# A nanobody against a bacterial MmcQ/YjbR family DNA-binding protein

The target, a bacterial MmcQ/YjbR family DNA-binding protein: MVTRSDVLRYAEENYKTISEHLWDKFPSYEVLRHKHNKKWYAIIMNVPKNKVGLEGDEVIDILDIKCEPEMVAPLSSREGFSRAYHMNKEHWLTVILDGTVSDEEIYSLIDTSYEMTK

The starting nanobody, numbered sequentially along its chain: QVQLVESGGGSVQAGGSLRLSCVASGDTSRIKYSGWFRQAPGKEREGVAALNRILLFPYYADSVKGRFTVSLDNAKNTVYLQMNSLKPEDTALYYCAALLRVRVGYGKPEVYDYWGQGTQVTVSA

The two are predicted to dock like this:
Amino acid sequence: MVTRSDVLRYAEENYKTISEHLWDKFPSYEVLRHKHNKKWYAIIMNVPKNKVGLEGDEVIDILDIKCEPEMVAPLSSREGFSRAYHMNKEHWLTVILDGTVSDEEIYSLIDTSYEMTK
Amino acid sequence: QVQLVESGGGSVQAGGSLRLSCVASGDTSRIKYSGWFRQAPGKEREGVAALNRILLFPYYADSVKGRFTVSLDNAKNTVYLQMNSLKPEDTALYYCAALLRVRVGYGKPEVYDYWGQGTQVTVSA
């Protein structure tokens, strides 16, 4: 199961990214962005389940990543994915960090988002 | 560290079908994308299909959408290209390729790390 901490460690180890907190109202939201062009490639958020197509008010961690438009719709229909929360729904995708999506899939999606925004 | 061997090429009449195979050996667990490319005489090598091996998500060139299907048999380390409703313009040398890194432009040959020798497909009118 990939957690928020695992994502942050992966980005630091592989891309030298230190997350940024860009919203005073949401201190636990963390942005992963490129140093050279400031483009965002991932955002970690904690949101109620009902914001990402699940039932209930329980707060969970999600990961938004940039995705090729052709992949957004097919992936968003898979278990553990949702249409992008907060970000542009045409180019971003939400991954629910509850163990449903495998480690390998999550890291592949992060790598793809990083390459697309480079 | 990856070797790729294509097979299944041959001659077929228009409207026919062929199934190409690409057997991978070596460090196959590191392959991120498997690609199929083709090159007709006097033309540049062009992307035909690709498969994200992690997400199992296929990509197809517009010219082959609906006719070709890429798939993976992970147990055999084999990627297939099922080619249906073949046309004379599909005549080319077909190559499989492996990309071990995530790259933008995985439909372009210059980003791929390893290549097979190619298998000839000839479609007669």
């Amino acid at each position: 199961m990939v957690t928020r901490s695992d994502v942050l460690r992966y980005a630091e180890e592989n891309y030298k990214t230190i997350s940024e907190h860009l919203w005073d109202k949401f201190p636990s939201y963390e942005v992963l962005r490129h140093k050279h062009n400031k483009k965002w490639y991932a955002i970690i958020m904690n949101v109620p389940k009902n914001k990402v197509g699940l039932e209930g008010d329980e707060v969970i961690d999600i990961l938004d990543i940039k995705c090729e438009p052709e992949m957004v719709a097919p992936l968003s229909s898979r278990e553990g994915f949702s249409r992008a929360y907060h970000m542009n729904k045409e180019h971003w995708l939400t991954v629910i960090l509850d163990g449903t999506v495998s480690d390998e899939e999550i890291y592949s999606l992060i790598d793809t988002s990083y390459e697309m925004t480079k | 560290q990856v070797q790729l061997v294509e097979s299944g090429g041959g001659s077929v009449q228009a409207g026919g079908s062929l199934r190409l195979s690409c057997v991978a050996s070596g460090d196959t667990s590191r392959i991120k994308y498997s690609g199929w490319f083709r090159q007709a005489p006097g033309k540049e090598r062009e992307g035909v299909a690709a498969l994200n091996r992690i997400l199992l998500f296929p990509y197809y060139a517009d010219s082959v959408k609906g006719r070709f299907t890429v798939s993976l048999d992970n147990a055999k380390n084999t990627v297939y290209l099922q080619m249906n409703s073949l046309k004379p313009e599909d005549t080319a040398l077909y190559y499989c390729a492996a990309l071990l890194r995530v790259r933008v432009g995985y439909g372009k040959p210059e980003v791929y790390d390893y290549w097979g020798q190619g298998t000839q497909v000839t479609v007669s009118a």

All structures and binding effects here are model predictions, so experiments might show something different.

## 1. Y33E

The first mutant carried Y33E in CDR1, where the binder's Tyr33 only grazed the target's Thr112. It was predicted to bind more weakly than the starting design, which remained the current lead. Glu33 found no steady partner, and in the binder's CDR3, Val104 lost the target's Met116 and Tyr106 lost its hydrogen bond to the target's Glu68. The ring may have been helping to position that loop.

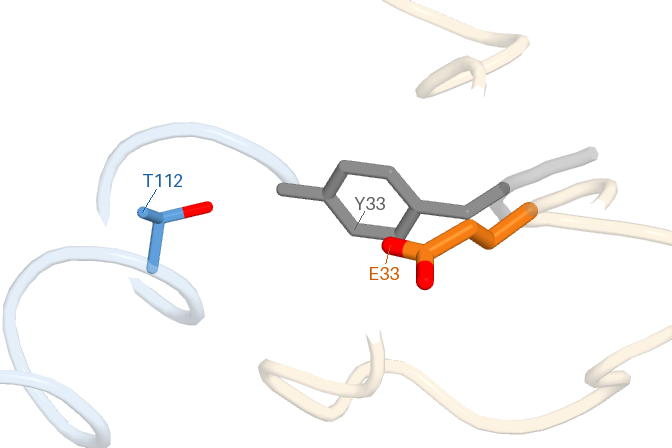
Y33E near Thr112, with the old side chain in gray, the new one in orange and the target in blue. In every panel, a dashed line is a polar contact in that particular model; the text counts only contacts that most of the models share.

## 2. L56I

L56I changed a CDR2 leucine that just brushed the target's Arg78. The swap was a predicted improvement for binding and entered the current lead. Ile56 made a backbone hydrogen bond to Arg78, while the binder's Val102 slipped off the target's Glu115. Since the bond came from the main chain, the β-branched side chain probably helped by shaping the loop.

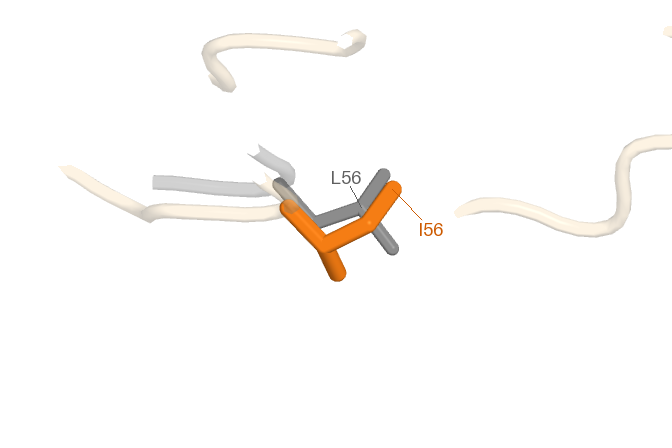
The L56I swap in CDR2.

## 3. L55Q

Next door, L55Q replaced a leucine that lay against the target's Glu105 and Leu109 and hydrogen-bonded to Arg78 through its backbone. With it in place, the binder fell far below the current lead in predicted binding. Gln55 still reached Glu105 and Leu109 and added the target's Met71, and Val102 regained Glu115, but binder residues 55 and 56 no longer bonded to Arg78. A polar amide likely sat poorly in this partly hydrophobic spot and disturbed the loop.

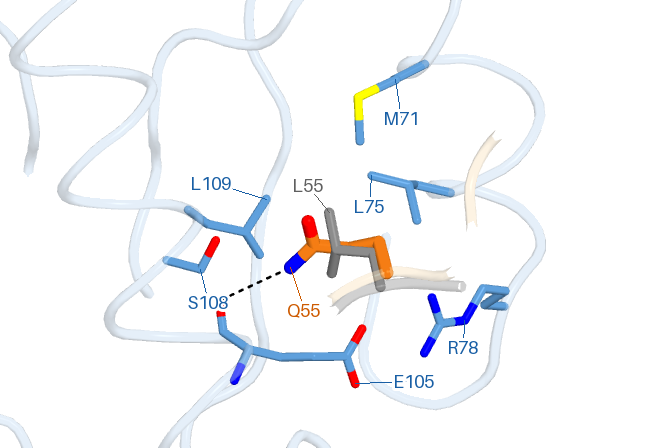
L55Q among the target's Met71, Leu75, Arg78, Glu105, Ser108 and Leu109.

## 4. Y33N

Y33N returned to the binder's Tyr33 and its glancing contact with Thr112. Once it was introduced, the nanobody became a much weaker binder in the model. Asn33 had no steady contact, and Tyr106 left Glu68 altogether. The binder's Val104 moved against Glu68 and its Asn52 hydrogen-bonded to the target's Ser108, without making up the loss. Because asparagine is neutral, charge alone could not explain the trouble at this position, and the missing ring seemed the likelier cause.

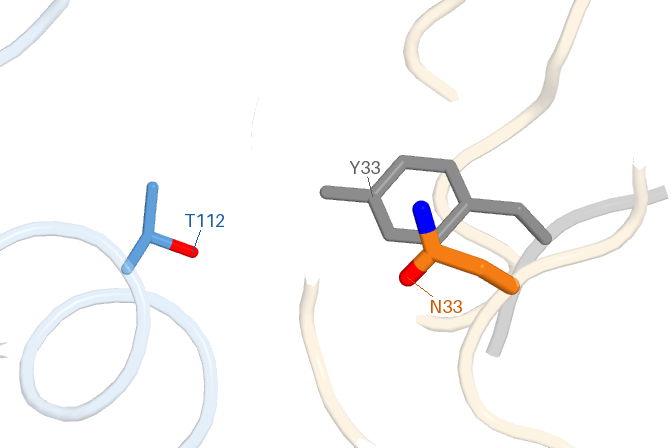
Y33N beside the target's Thr112.

## 5. V104T

The V104T mutant altered a CDR3 valine resting on the target's helical Glu115 and Met116. It was predicted to be neither stronger nor weaker than the current lead and was not kept. Thr104 held the same partners, presumably because threonine has nearly valine's shape and the site could accommodate a hydroxyl.

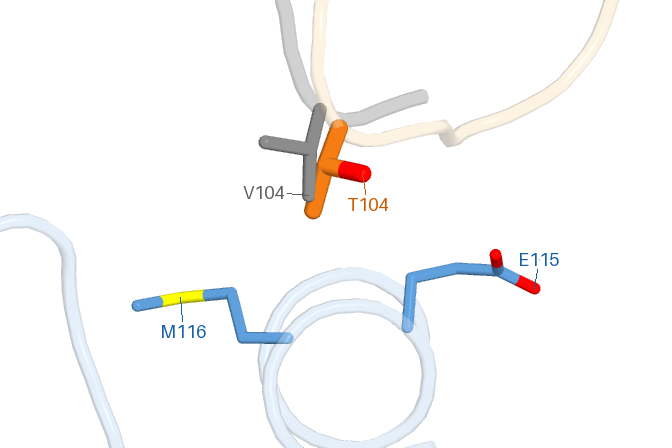
V104T with the target's Glu115 and Met116.

## 6. Y106F

Y106F removed the hydroxyl from a CDR3 tyrosine that both leaned on the target's Glu68 and hydrogen-bonded to it. The mutant was expected to bind about as strongly as the current lead, which stayed unchanged. Phe106 kept the packing without the bond. That bond apparently added little, as is common where water can compete for the same partners.

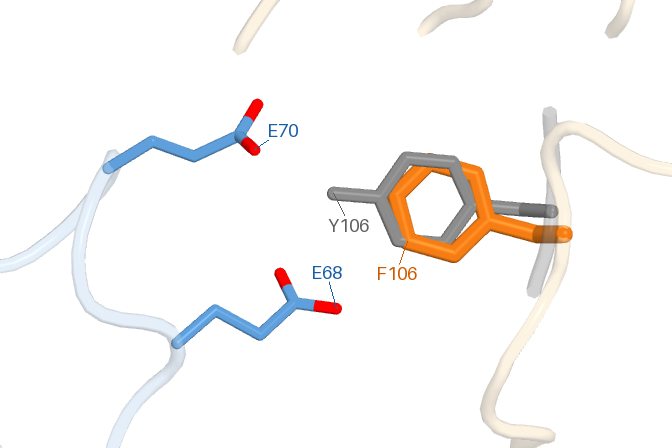
Y106F near the target's Glu68 and Glu70.

## 7. Y59F

Y59F made the same chemical change in CDR2, where Tyr59 hydrogen-bonded to Glu68 and lay across the target's Glu70 and Met71. The swap improved predicted binding and joined L56I in the current lead. Phe59 gave up the bond but stayed on Glu70 and Met71, and Val102 recovered Glu115. A plain ring may have suited the methionine better, with no hydroxyl to strip of water on binding.

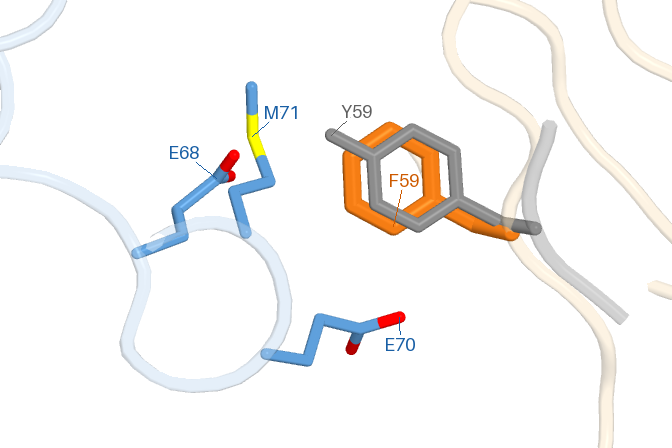
Y59F with the target's Glu68, Glu70 and Met71.

## 8. F57N

F57N replaced the CDR2 phenylalanine that covered the target's Met71 and Pro74. In the model, this mutant underperformed the current lead by a wide margin. No reliable binding geometry emerged, so its contacts could not be read. Methionine and proline offer a nonpolar surface well suited to an aromatic ring, and a small amide probably could not cover it.

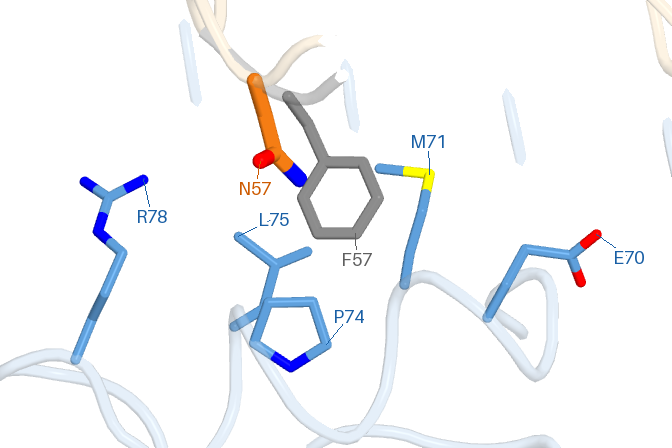
F57N and the target's Glu70, Met71, Pro74, Leu75 and Arg78.

## 9. I54Y

I54Y enlarged a CDR2 residue that sat against Glu104, Glu105 and Ser108 on a target helix. The nanobody became a far weaker predicted binder, and the model could not place it on the target with confidence. Most likely the tyrosine was too bulky for a position so close to the helix.

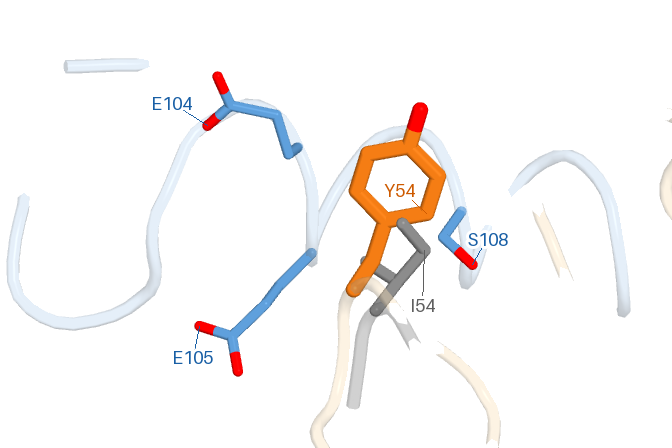
I54Y against the target's Glu104, Glu105 and Ser108.

## 10. I54V+G105D

I54V+G105D trimmed that same isoleucine, on Glu104, Glu105 and Ser108, and replaced a CDR3 glycine that had no steady target contact. This mutant was predicted to be the stronger binder, and both swaps were carried into the current lead. Val54 kept the isoleucine's partners, while Asp105 found none. The binder's Phe57 gained Glu70, and Val102 lost Glu115. Valine may have fitted more comfortably, or aspartate may have restrained CDR3, but neither swap was tested alone, so neither could take the credit.

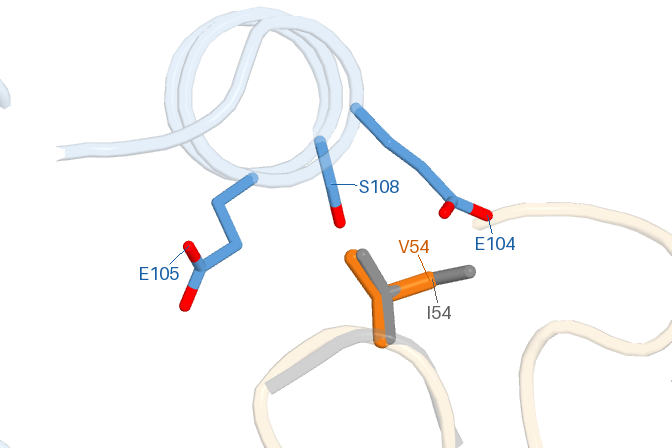
The I54V swap with the target's Glu104, Glu105 and Ser108.

## 11. V102T+G107L

V102T+G107L changed two CDR3 residues, a valine lying on the target's Asp111 and Thr112 and a glycine with no lasting contact. The mutant was predicted to bind about as well as the current lead and was set aside. Thr102 preserved the packing, probably through its similar shape, and Leu107 engaged nothing steadily. Ile56 lost its backbone bond to Arg78, which suggested that this bond was not essential by itself.

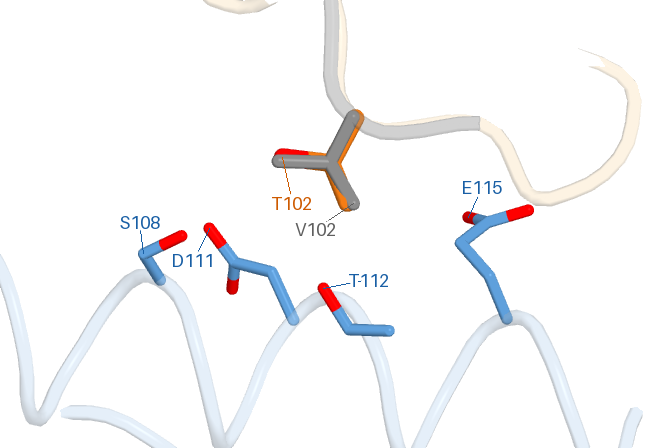
The V102T swap near the target's Ser108, Asp111, Thr112 and Glu115.

## 12. N52D+V102T

N52D+V102T paired the same change over Asp111 and Thr112 with one at the binder's Asn52, a CDR2 residue without a steady partner. Together they were neutral for predicted binding, and neither was kept. Thr102 again held valine's contacts, Asp52 made none, and Phe57 traded Glu70 for the target's Leu75. Position 102 once more appeared to accept a polar residue of the same shape.

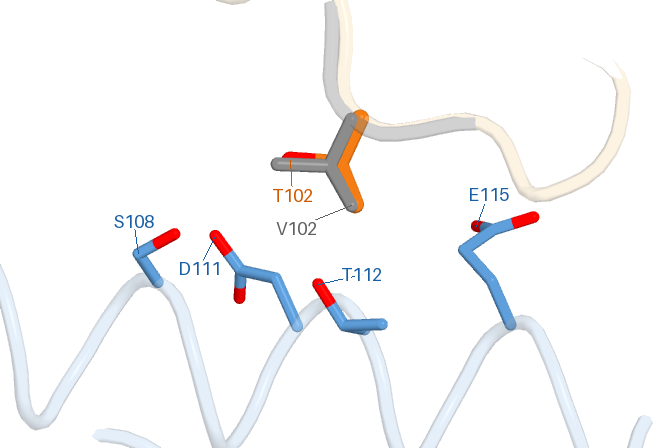
V102T, one swap of this pair, with the target's Ser108, Asp111, Thr112 and Glu115.

## 13. N52D

N52D was then tried alone, again replacing an asparagine with no stable hold on the target. The mutant roughly matched the current lead in the prediction and did not replace it. Asp52 stayed unengaged, which may be why this acidic surface tolerated the added charge. Tyr106 lost its hydrogen bond to Glu68 at no evident cost, in keeping with Y106F.

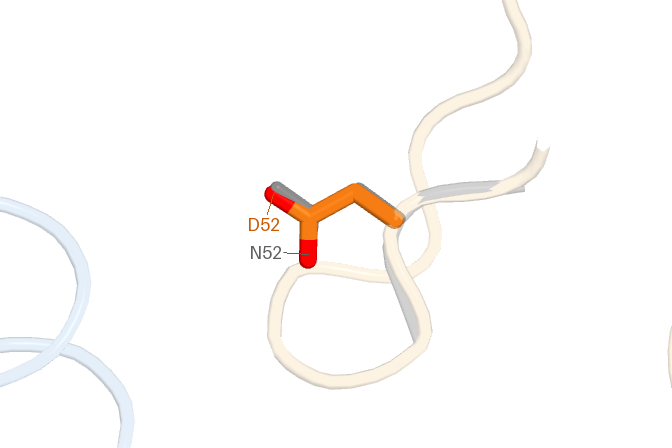
The N52D swap in CDR2.

## 14. I56Y+F57H

I56Y+F57H replaced the binder's Ile56, backbone-bonded to Arg78, and Phe57, which now lay on Glu70, Met71 and Pro74. With both introduced, predicted binding became much weaker. Tyr56 had no steady contact, His57 kept Met71 and Pro74 but not Glu70, and Leu55 also lost its bond to Arg78. A distorted loop or a smaller, more polar ring could each have contributed, and the paired swaps left the blame undivided.

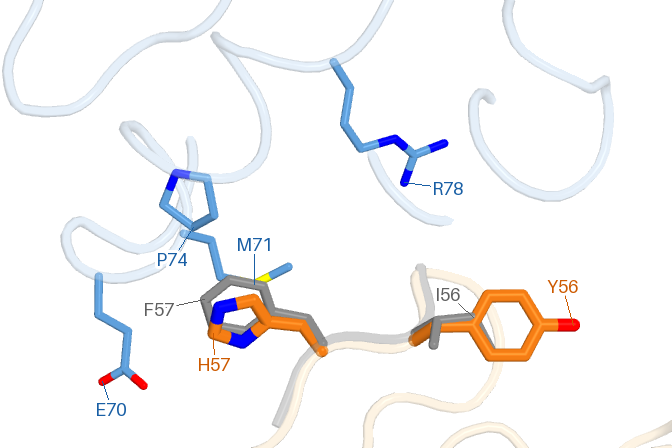
I56Y+F57H with the target's Glu70, Met71, Pro74 and Arg78.

## 15. Y33L

The Y33L mutant put an aliphatic side chain in place of Tyr33, which in the current lead skimmed Glu68 and Thr112. It was the weaker binder by prediction. Leu33 made no steady contact, and a new salt bridge from the binder's Lys32 to the target's Glu104 did not compensate. The contacts did not explain the loss. With acidic, neutral polar and hydrophobic replacements all faring worse, the tyrosine probably had a structural role.

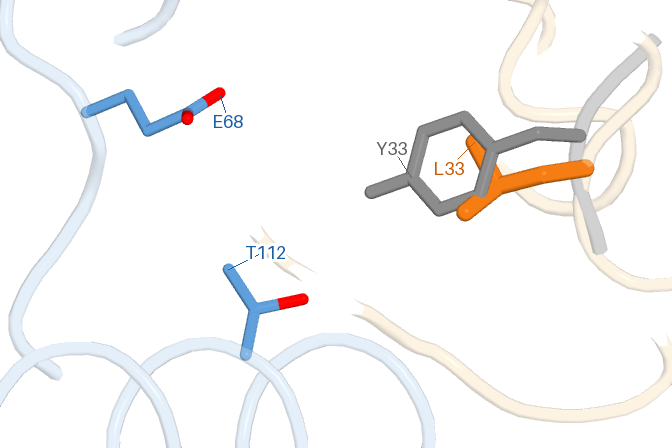
Y33L near the target's Glu68 and Thr112.

## 16. L55T

L55T shortened the binder's Leu55, which still nestled against Glu105 and Leu109 with its backbone bonded to Arg78. The mutant was predicted to bind far more weakly than the current lead, and no dependable pose was found. Threonine, like glutamine, presumably could not supply leucine's nonpolar bulk beside Leu109.

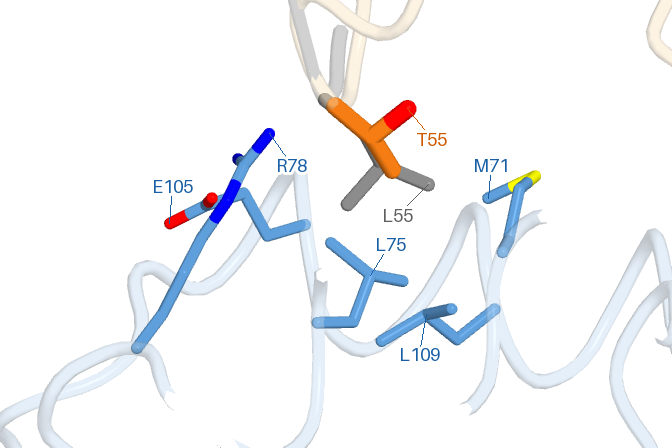
L55T laid onto the earlier design's pose, with the target's Met71, Leu75, Arg78, Glu105 and Leu109.

## What the target wants from a binder

The best design came from mutant 10 and carried I54V, L56I, Y59F and G105D. It was predicted to bind far better than the start, with a confidently modelled interface.

Its sequence: QVQLVESGGGSVQAGGSLRLSCVASGDTSRIKYSGWFRQAPGKEREGVAALNRVLIFPFYADSVKGRFTVSLDNAKNTVYLQMNSLKPEDTALYYCAALLRVRVDYGKPEVYDYWGQGTQVTVSA

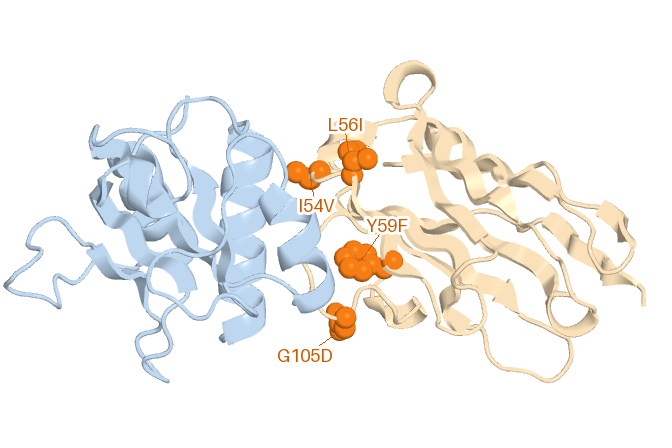
The final complex, with the target in pale blue, the binder in pale orange and the side chains that differ from the start as orange spheres.

The predictions favored a hydrophobic CDR2 as the core of the interface. They preferred a compact aliphatic residue at binder position 54 against the target's Glu104, Glu105 and Ser108, leucine at 55 against Glu105 and Leu109, and isoleucine at 56, with the backbone of 55 and 56 bonded to Arg78. Phenylalanine suited position 57, over Glu70, Met71 and Pro74, and position 59, over Glu70 and Met71.

CDR3 was more forgiving in the model. Valine or threonine served at binder position 102, on Asp111 and Thr112, and at 104, on Glu115 and Met116. Either tyrosine or phenylalanine served at 106, against Glu68.

The predictions argued against a bulky ring at binder position 54, polar side chains at 55 or 57, and replacing Tyr33, however little it touched. Although this face of the target is rich in acidic residues, the model favored close nonpolar packing on it, and side-chain hydrogen bonds to Glu68 appeared dispensable.